Interviewer: A glutamate sits among the aromatic side chains of this helical site on a DUF4810 domain-containing protein from uncultured Duncaniella sp. The binder is a nanobody, numbered sequentially along its chain.

The target is: MKHLTTKIVAVSCLVFLTASCMPTTKTLYSWGDYEKASYEYTKDPSDKNTQKLHKCFDQMESKQKGTRKTVPPGICAEKAYLLVKQGKTDEALAMLDKEIKLYPESKPFIEKIKKQITQ

The starting design is: QVQLVESGGGLVQPGGSLRLSCVDSRSISGFQLMNWYRQAPGKERELVAALLGIILKAYADSVKGRFTISRDNAKNTVYLQMRDLKPEDTAVYYCNLFDPVLGVFGPWGQGTQVTVSS

Backbone model:
């Protein structure tokens, strides 16, 4: 009985500790494993690392924990890059437009990327 | 919050090279949108190079193929490698990083002067 009670208390404390120590509640964006995944991709753009990076993009978009509750700046644009490599040019252009809508300061950069895709 | 220091400018002959640095006393590993701008006398400030994340780079047409933007998170530094410099590259160069805490770009620094002349 003490062992079972101790296990229940330990699990409850762990849940409370993890919930109260989530620093992403004080930042605009949560990034997950993005920095590692993007580094591994730039070092080796294999199918495996491409899939890992794509998964990180999708998680930052769909499971965003930052206070702004939206995908971080640059992520829609980098997702568009991977979509172009998959032959999905129309989807890539839509993602680039989303980047401009969310982060208008990126417009001059994103317009140059759009030119490269449509040439 | 963001305190940027640009350096690496100077006087160089046409065809020469310079590497500009932009250092933040805070960590840059959380920044995703990092830009280099320049402003020549009597002209508007213009975007020269941009880096989104780690893999996406873009350049103004006038510098494409000659300038390279990069980052070194271990040194908290963003670089602009400038090669084959031309007199029309003469300007004050500024870096600007998007502050993810404030949700805006940080304030402009003093910049670093690049002068290309014989």
């Amino acid at each position: 009985m003490k062992h079972l009670t101790t296990k229940i208390v330990a699990v409850s404390c762990l849940v409370f500790l993890t919930a109260s120590c989530m620093p992403t509640t004080k930042t605009l964006y949560s990034w997950g494993d993005y920095e590692k995944a993007s580094y591994e991709y730039t070092k080796d753009p294999s199918d495996k690392n491409t899939q890992k990076l794509h998964k990180c993009f999708d998680q930052m978009e769909s499971k965003q924990k930052g206070t702004r509750k939206t995908v971080p700046p640059g992520i829609c644009a980098e997702k568009a890059y991977l979509l172009v490599k998959q032959g999905k040019t129309d989807e890539a252009l839509a993602m680039l437009d989303k980047e401009i809508k969310l982060y208008p300061e990126s417009k001059p950069f994103i317009e140059k990327i759009k030119k490269q895709i449509t040439q | 919050q963001v305190q940027l220091v640009e350096s690496g400018g100077g006087l160089v002959q046409p065809g020469g090279s310079l590497r500009l640095s932009c250092v933040d006393s805070r960590s840059i590993s959380g920044f995703q949108l990092m830009n280099w701008y320049r402003q020549a006398p009597g002209k508007e400030r213009e975007l020269v190079a941009a880096l989104l994340g780690i893999i996406l780079k873009a350049y103004a047409d006038s510098v494409k193929g000659r300038f390279t933007i990069s980052r070194d998170n271990a040194k908290n530094t963003v670089y602009l490698q400038m090669r084959d410099l031309k007199p029309e590259d003469t300007a004050v160069y500024y870096c600007n990083l998007f502050d993810p805490v404030l949700g805006v770009f940080g304030p402009w620094g003093q910049g670093t002067q690049v002068t290309v002349s014989s």

How should we read the results?

Designer: Every structure and every effect on binding is computed, not measured. The starting design has no reliably predicted pose. Each trial mutates the parent sequence, the best design so far, and is compared with it.

Interviewer: What does G53T do in CDR2?

Designer: Predicted affinity is essentially unchanged. The pose is uncertain with either residue, so the parent sequence stays.

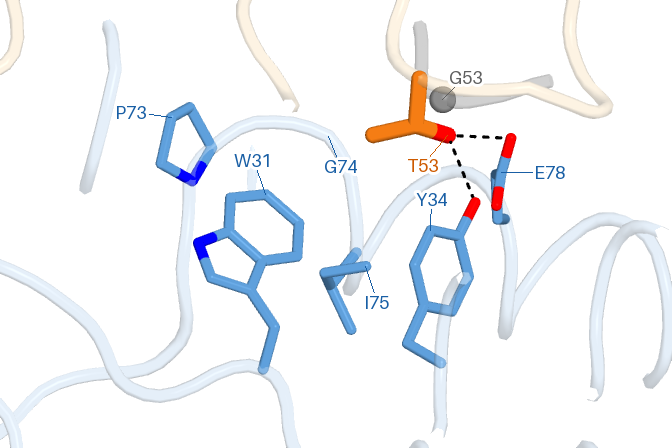
G53T near target W31, Y34 and E78, with the old side chain gray, the new one orange and target residues blue. Throughout, dashed lines are the polar contacts of just the one model drawn; only those that persist from model to model count as bonds in the text.

Interviewer: And G30R in CDR1?

Designer: Predicted affinity rises, and the mutation is kept. A defined pose appears, with the arginine against target E35. Their opposite charges may help orient the binder.

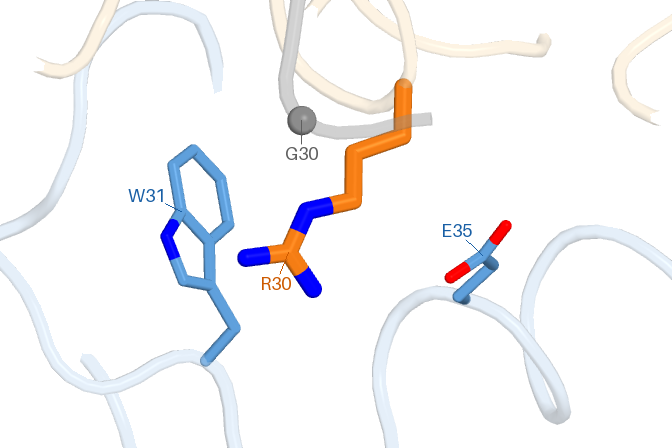
G30R near target W31 and E35, with the old binder laid onto the new pose.

Interviewer: What about F31W with I55Y?

Designer: The pair is strongly disfavored by the calculation. In the parent sequence, binder F31 rests on target W31, Y34 and E35, while I55 meets target Y41, E78 and Y81. With the larger rings, the pose becomes unreliable. Crowding is plausible, but either mutation could be responsible.

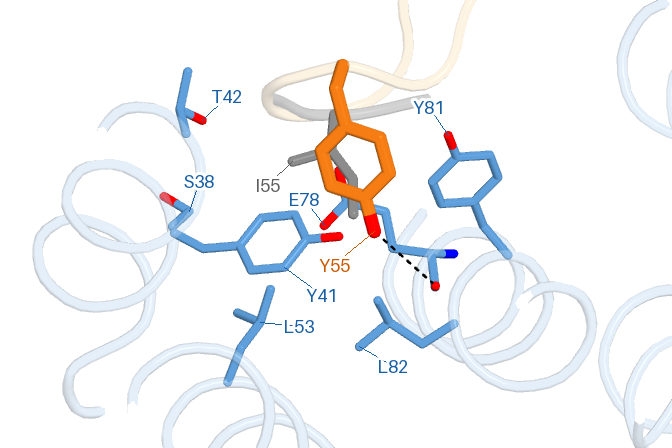
I55Y near target Y41, E78 and Y81.

Interviewer: How does L56F fare in CDR2?

Designer: Predicted affinity falls sharply. The leucine nestles among target A77, Y81, F109 and I113, whereas phenylalanine leaves no dependable pose. Both are hydrophobic, so the rigid ring probably has the wrong shape.

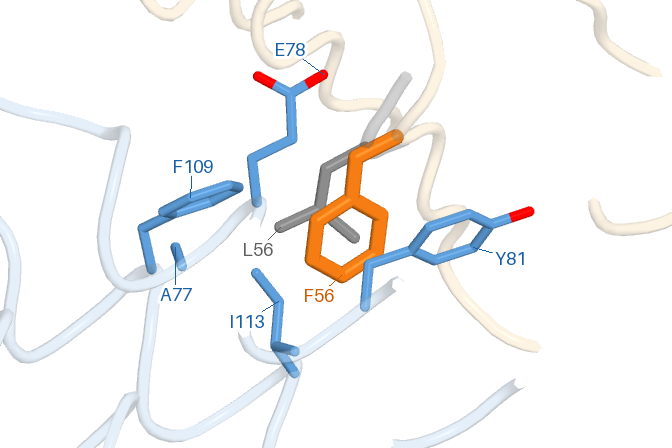
L56F near target A77, Y81, F109 and I113.

Interviewer: What happens with I55D plus G103W?

Designer: Predicted affinity decreases. Aspartate only grazes target Y81, giving up isoleucine's packing and its backbone hydrogen bond to target E78. In CDR3, the tryptophan reaches target Y103, where glycine merely brushed E105. Lost packing may outweigh that gain, though the mutations aren't separated.

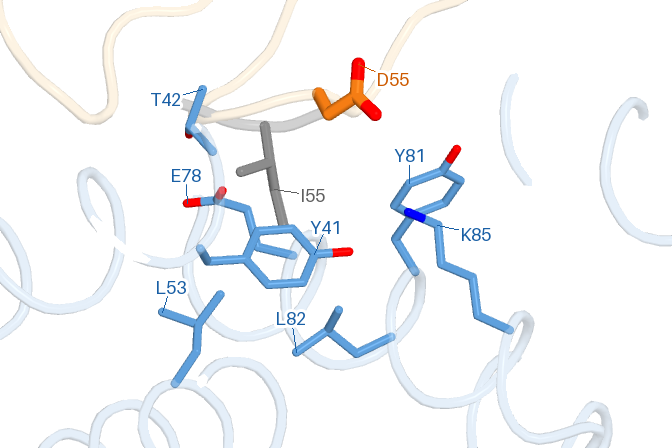
I55D near target Y41, E78 and Y81.

Interviewer: And G53D?

Designer: The calculation disfavors it heavily. Glycine lies just within reach of target Y34 and E78, and aspartate leaves the pose unresolved. Repulsion from that glutamate is a likely reason.

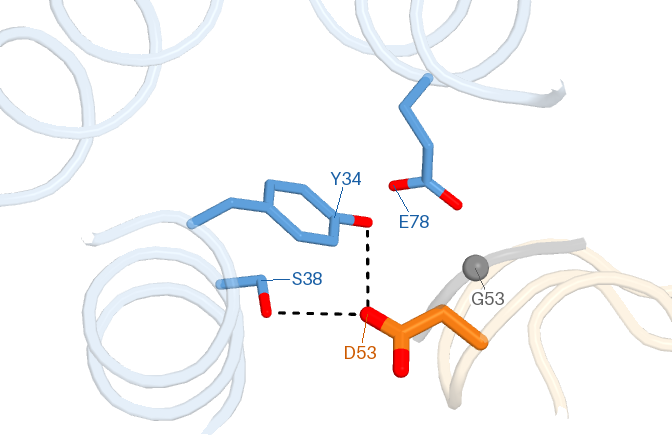
G53D near target Y34, S38 and E78.

Interviewer: What comes of A58L in CDR2 with D99N in CDR3?

Designer: Predicted affinity increases, and both carry forward. Alanine touches target F109 and I113, while the longer leucine reaches K112 and Q116. Binder V101 also gains contact with target Y103. Residue 99 has no consistent contact either way, but removing its charge could matter indirectly, so the credit can't be divided.

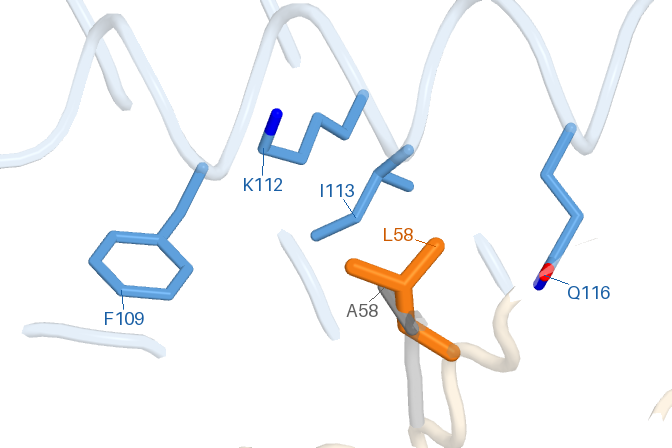
A58L near target F109, K112, I113 and Q116.

Interviewer: What does G53L do?

Designer: It is favored by the calculation and joins the parent sequence. Leucine fills space that glycine leaves empty, against target W31, Y34, G74, I75 and E78. Binder L56 gains a backbone hydrogen bond to E78 too. This spot seems to suit a nonpolar side chain with some reach, although the shorter threonine's trial lacked a settled pose for comparison.

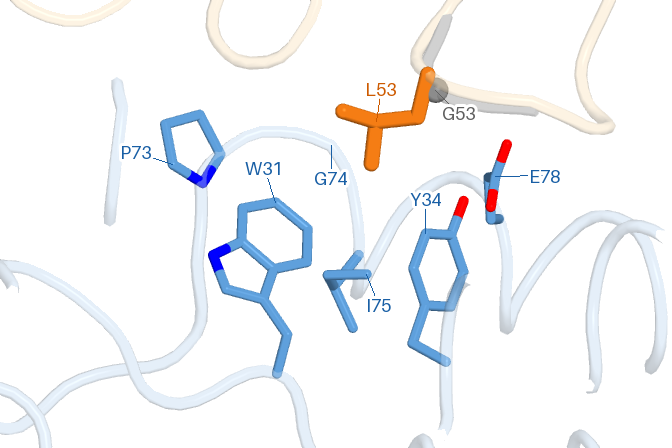
G53L near target W31, Y34, G74, I75 and E78.

Interviewer: And L58Q?

Designer: Predicted affinity falls steeply. Leucine lies against target K112 and I113 in this parent sequence, but glutamine only skims Q116, and binder L47 loses K112 as well. Lysine's hydrocarbon stem and isoleucine presumably prefer a greasy partner to an amide.

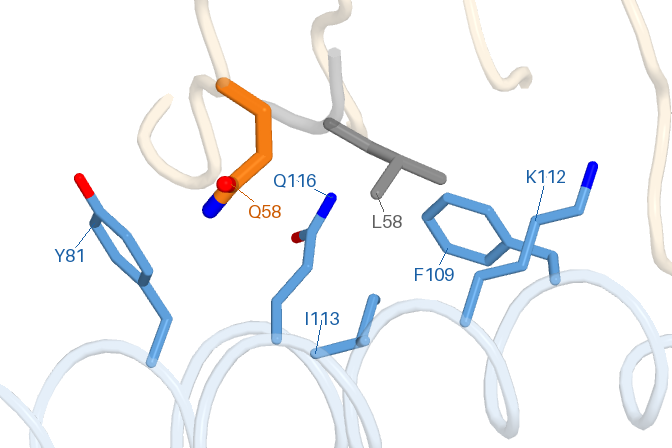
L58Q near target K112, I113 and Q116.

Interviewer: How about F105L in CDR3?

Designer: It is disfavored by the calculation. Phenylalanine contacts target F109, while the smaller leucine makes no lasting contact, perhaps for lack of reach. Binder K57 also loses its backbone hydrogen bond to target Q116.

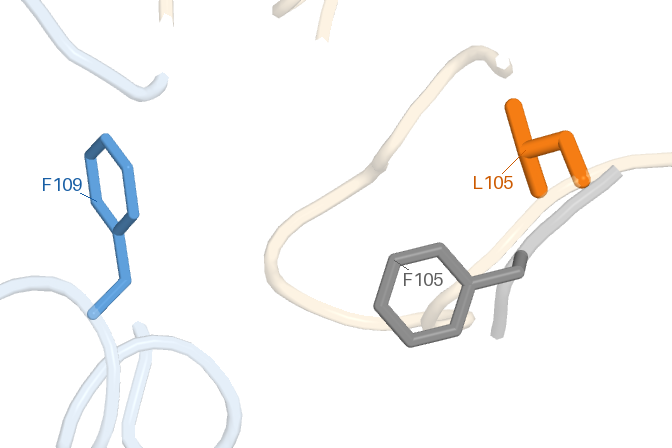
F105L near target F109.

Interviewer: What about P100L in the same loop?

Designer: Predicted affinity rises, giving a new parent sequence. Leucine retains proline's contact with target P73 and adds S106, and binder V101 now meets P73 too. The extra packing seems to outweigh the hydrogen bonds lost from binder K57 to target Q116 and from binder N73 to target E35.

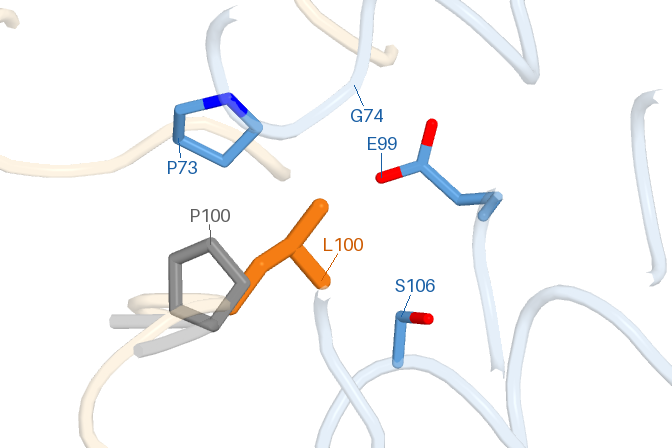
P100L near target P73 and S106.

Interviewer: How does L52F turn out in CDR2?

Designer: Predicted affinity decreases. Leucine sits on target G74 and F109, and the ring instead meets A77, F109, I110 and I113. Meanwhile binder A50, I55 and L58 lose target F109, Y41 and Q116, respectively. The added bulk may push its neighbors out of place.

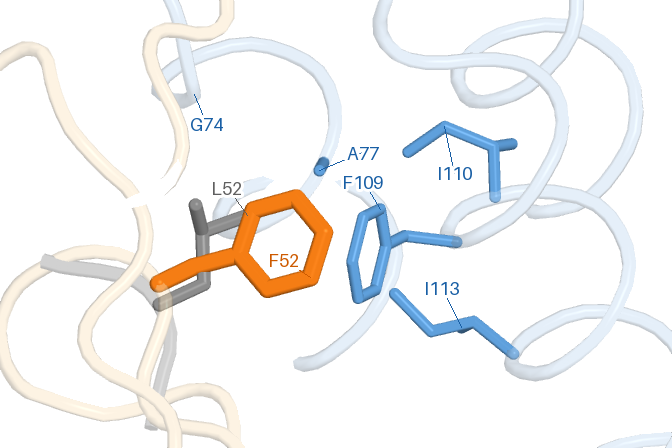
L52F near target A77, F109, I110 and I113.

Interviewer: And binder L53Y together with L56Y?

Designer: The calculation strongly disfavors them. Binder Y53 adds a hydrogen bond to the backbone of target P73, and Y56 adds one to target Q116. However, residue 56 no longer packs against target A77 or E78, binder L52 loses target F109, and I55 loses target Y41. The rings may distort the fit, echoing L56F, but neither is tested alone.

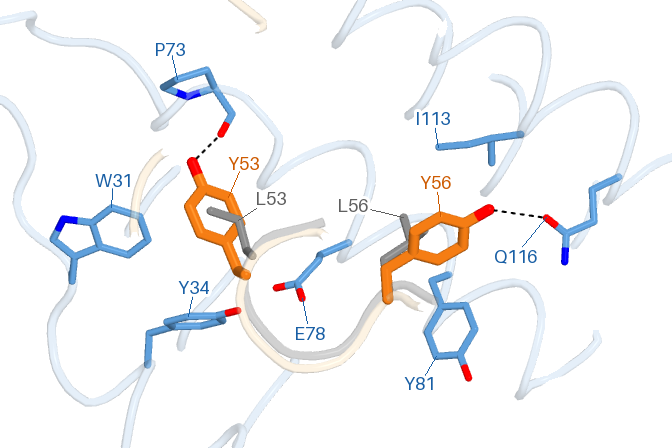
L53Y and L56Y near target W31, P73, Y81 and Q116.

Interviewer: What does L52G do?

Designer: There is a large fall in predicted affinity. Packing on target G74 and F109 vanishes, leaving a faint touch on E78, and binder V101 loses target Y103. Glycine probably leaves a cavity and loosens the loop. Taken with L52F, this suggests a space sized for leucine.

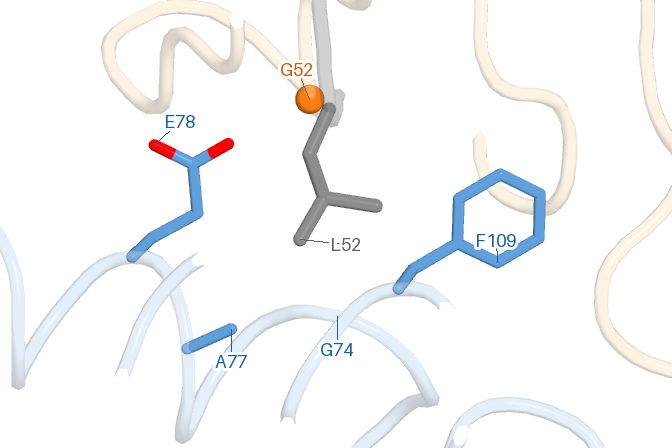
L52G near target G74, E78 and F109.

Interviewer: What about I54D in CDR2?

Designer: Predicted affinity falls. Isoleucine lies along target Y34, E35 and S38. Aspartate keeps the backbone hydrogen bond to target E78 and adds hydrogen bonds to Y34 and S38, but loses E35. These may not repay the cost of burying a negative charge near glutamates.

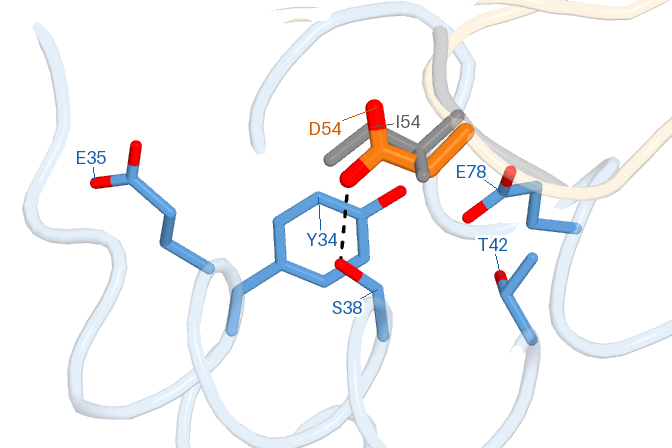
I54D near target Y34, E35, S38 and E78.

Interviewer: And I55N?

Designer: Predicted affinity decreases drastically. Isoleucine packs against the target's S38, Y41, L53, E78 and Y81, and its backbone bonds to E78. Asparagine yields no trustworthy pose. It is neutral and similar in size, so polarity looks like the problem.

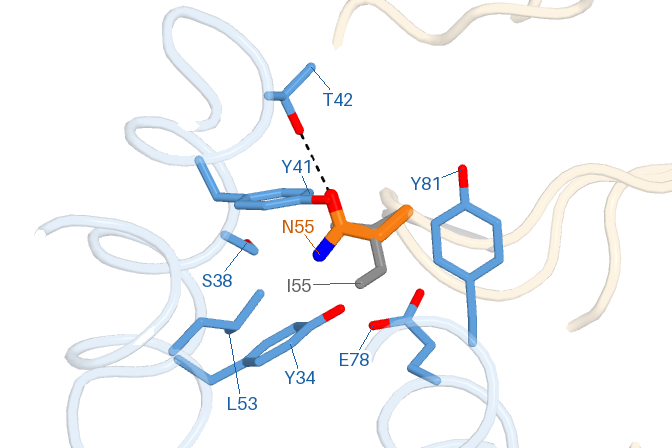
I55N near target Y41, L53, E78 and Y81.

Interviewer: What happens with L102R in CDR3?

Designer: Predicted affinity holds about level, so the parent sequence stays. Both side chains only brush target E105, probably too loosely for the positive charge to help.

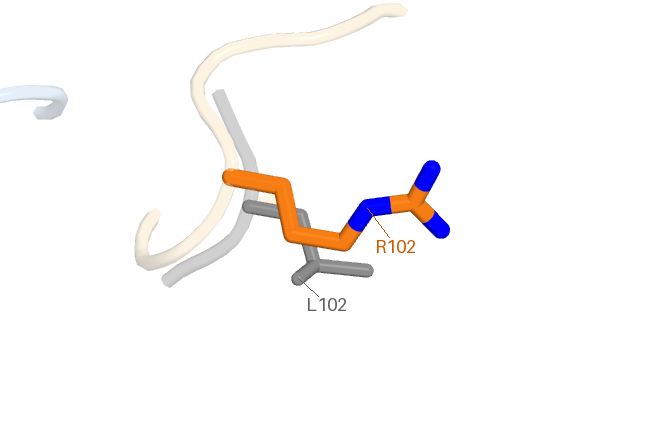
L102R, with no target residue close enough to be drawn.

Interviewer: Which design comes out best?

Designer: The one carrying G30R, G53L, A58L, D99N and P100L. Its predicted affinity is far above the start's, and its modelled interface is confident.

Its sequence is: QVQLVESGGGLVQPGGSLRLSCVDSRSISRFQLMNWYRQAPGKERELVAALLLIILKLYADSVKGRFTISRDNAKNTVYLQMRDLKPEDTAVYYCNLFNLVLGVFGPWGQGTQVTVSS

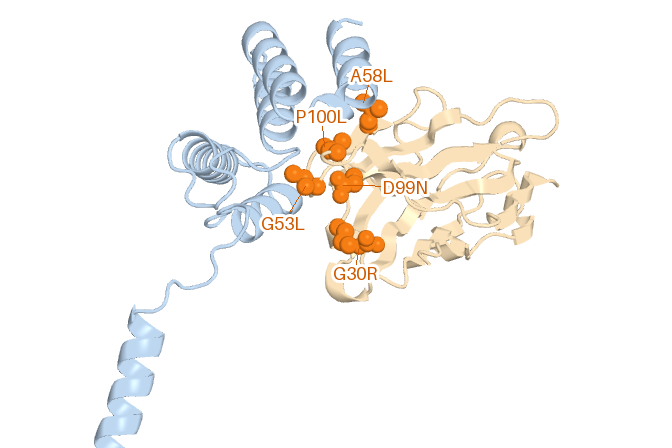
The final complex, with the target pale blue, the binder pale orange and side chains that differ from the start as orange spheres.

Interviewer: So what does this target want from a binder?

Designer: The predictions favor an aliphatic CDR2 whose backbone, at residues 54 through 56, hydrogen-bonds to target E78. Around that glutamate, binder L52 covers target G74 and F109, binder L53 meets target W31 and I75, and binder I54 lies on target Y34. Binder I55 and L56 flank target Y81, while binder L58 covers target I113. In CDR3, leucine at 100 packs on target P73, and phenylalanine is preferred to leucine at 105. Arginine is favored over glycine at binder position 30, though it has no steady contact in the final model.

The calculations argue against aspartate at binder positions 53 and 54, polar side chains at 55 and 58, glycine at 52, and aromatic rings at 52 and 56. Here they favor snug nonpolar packing over extra bulk or extra side-chain hydrogen bonds.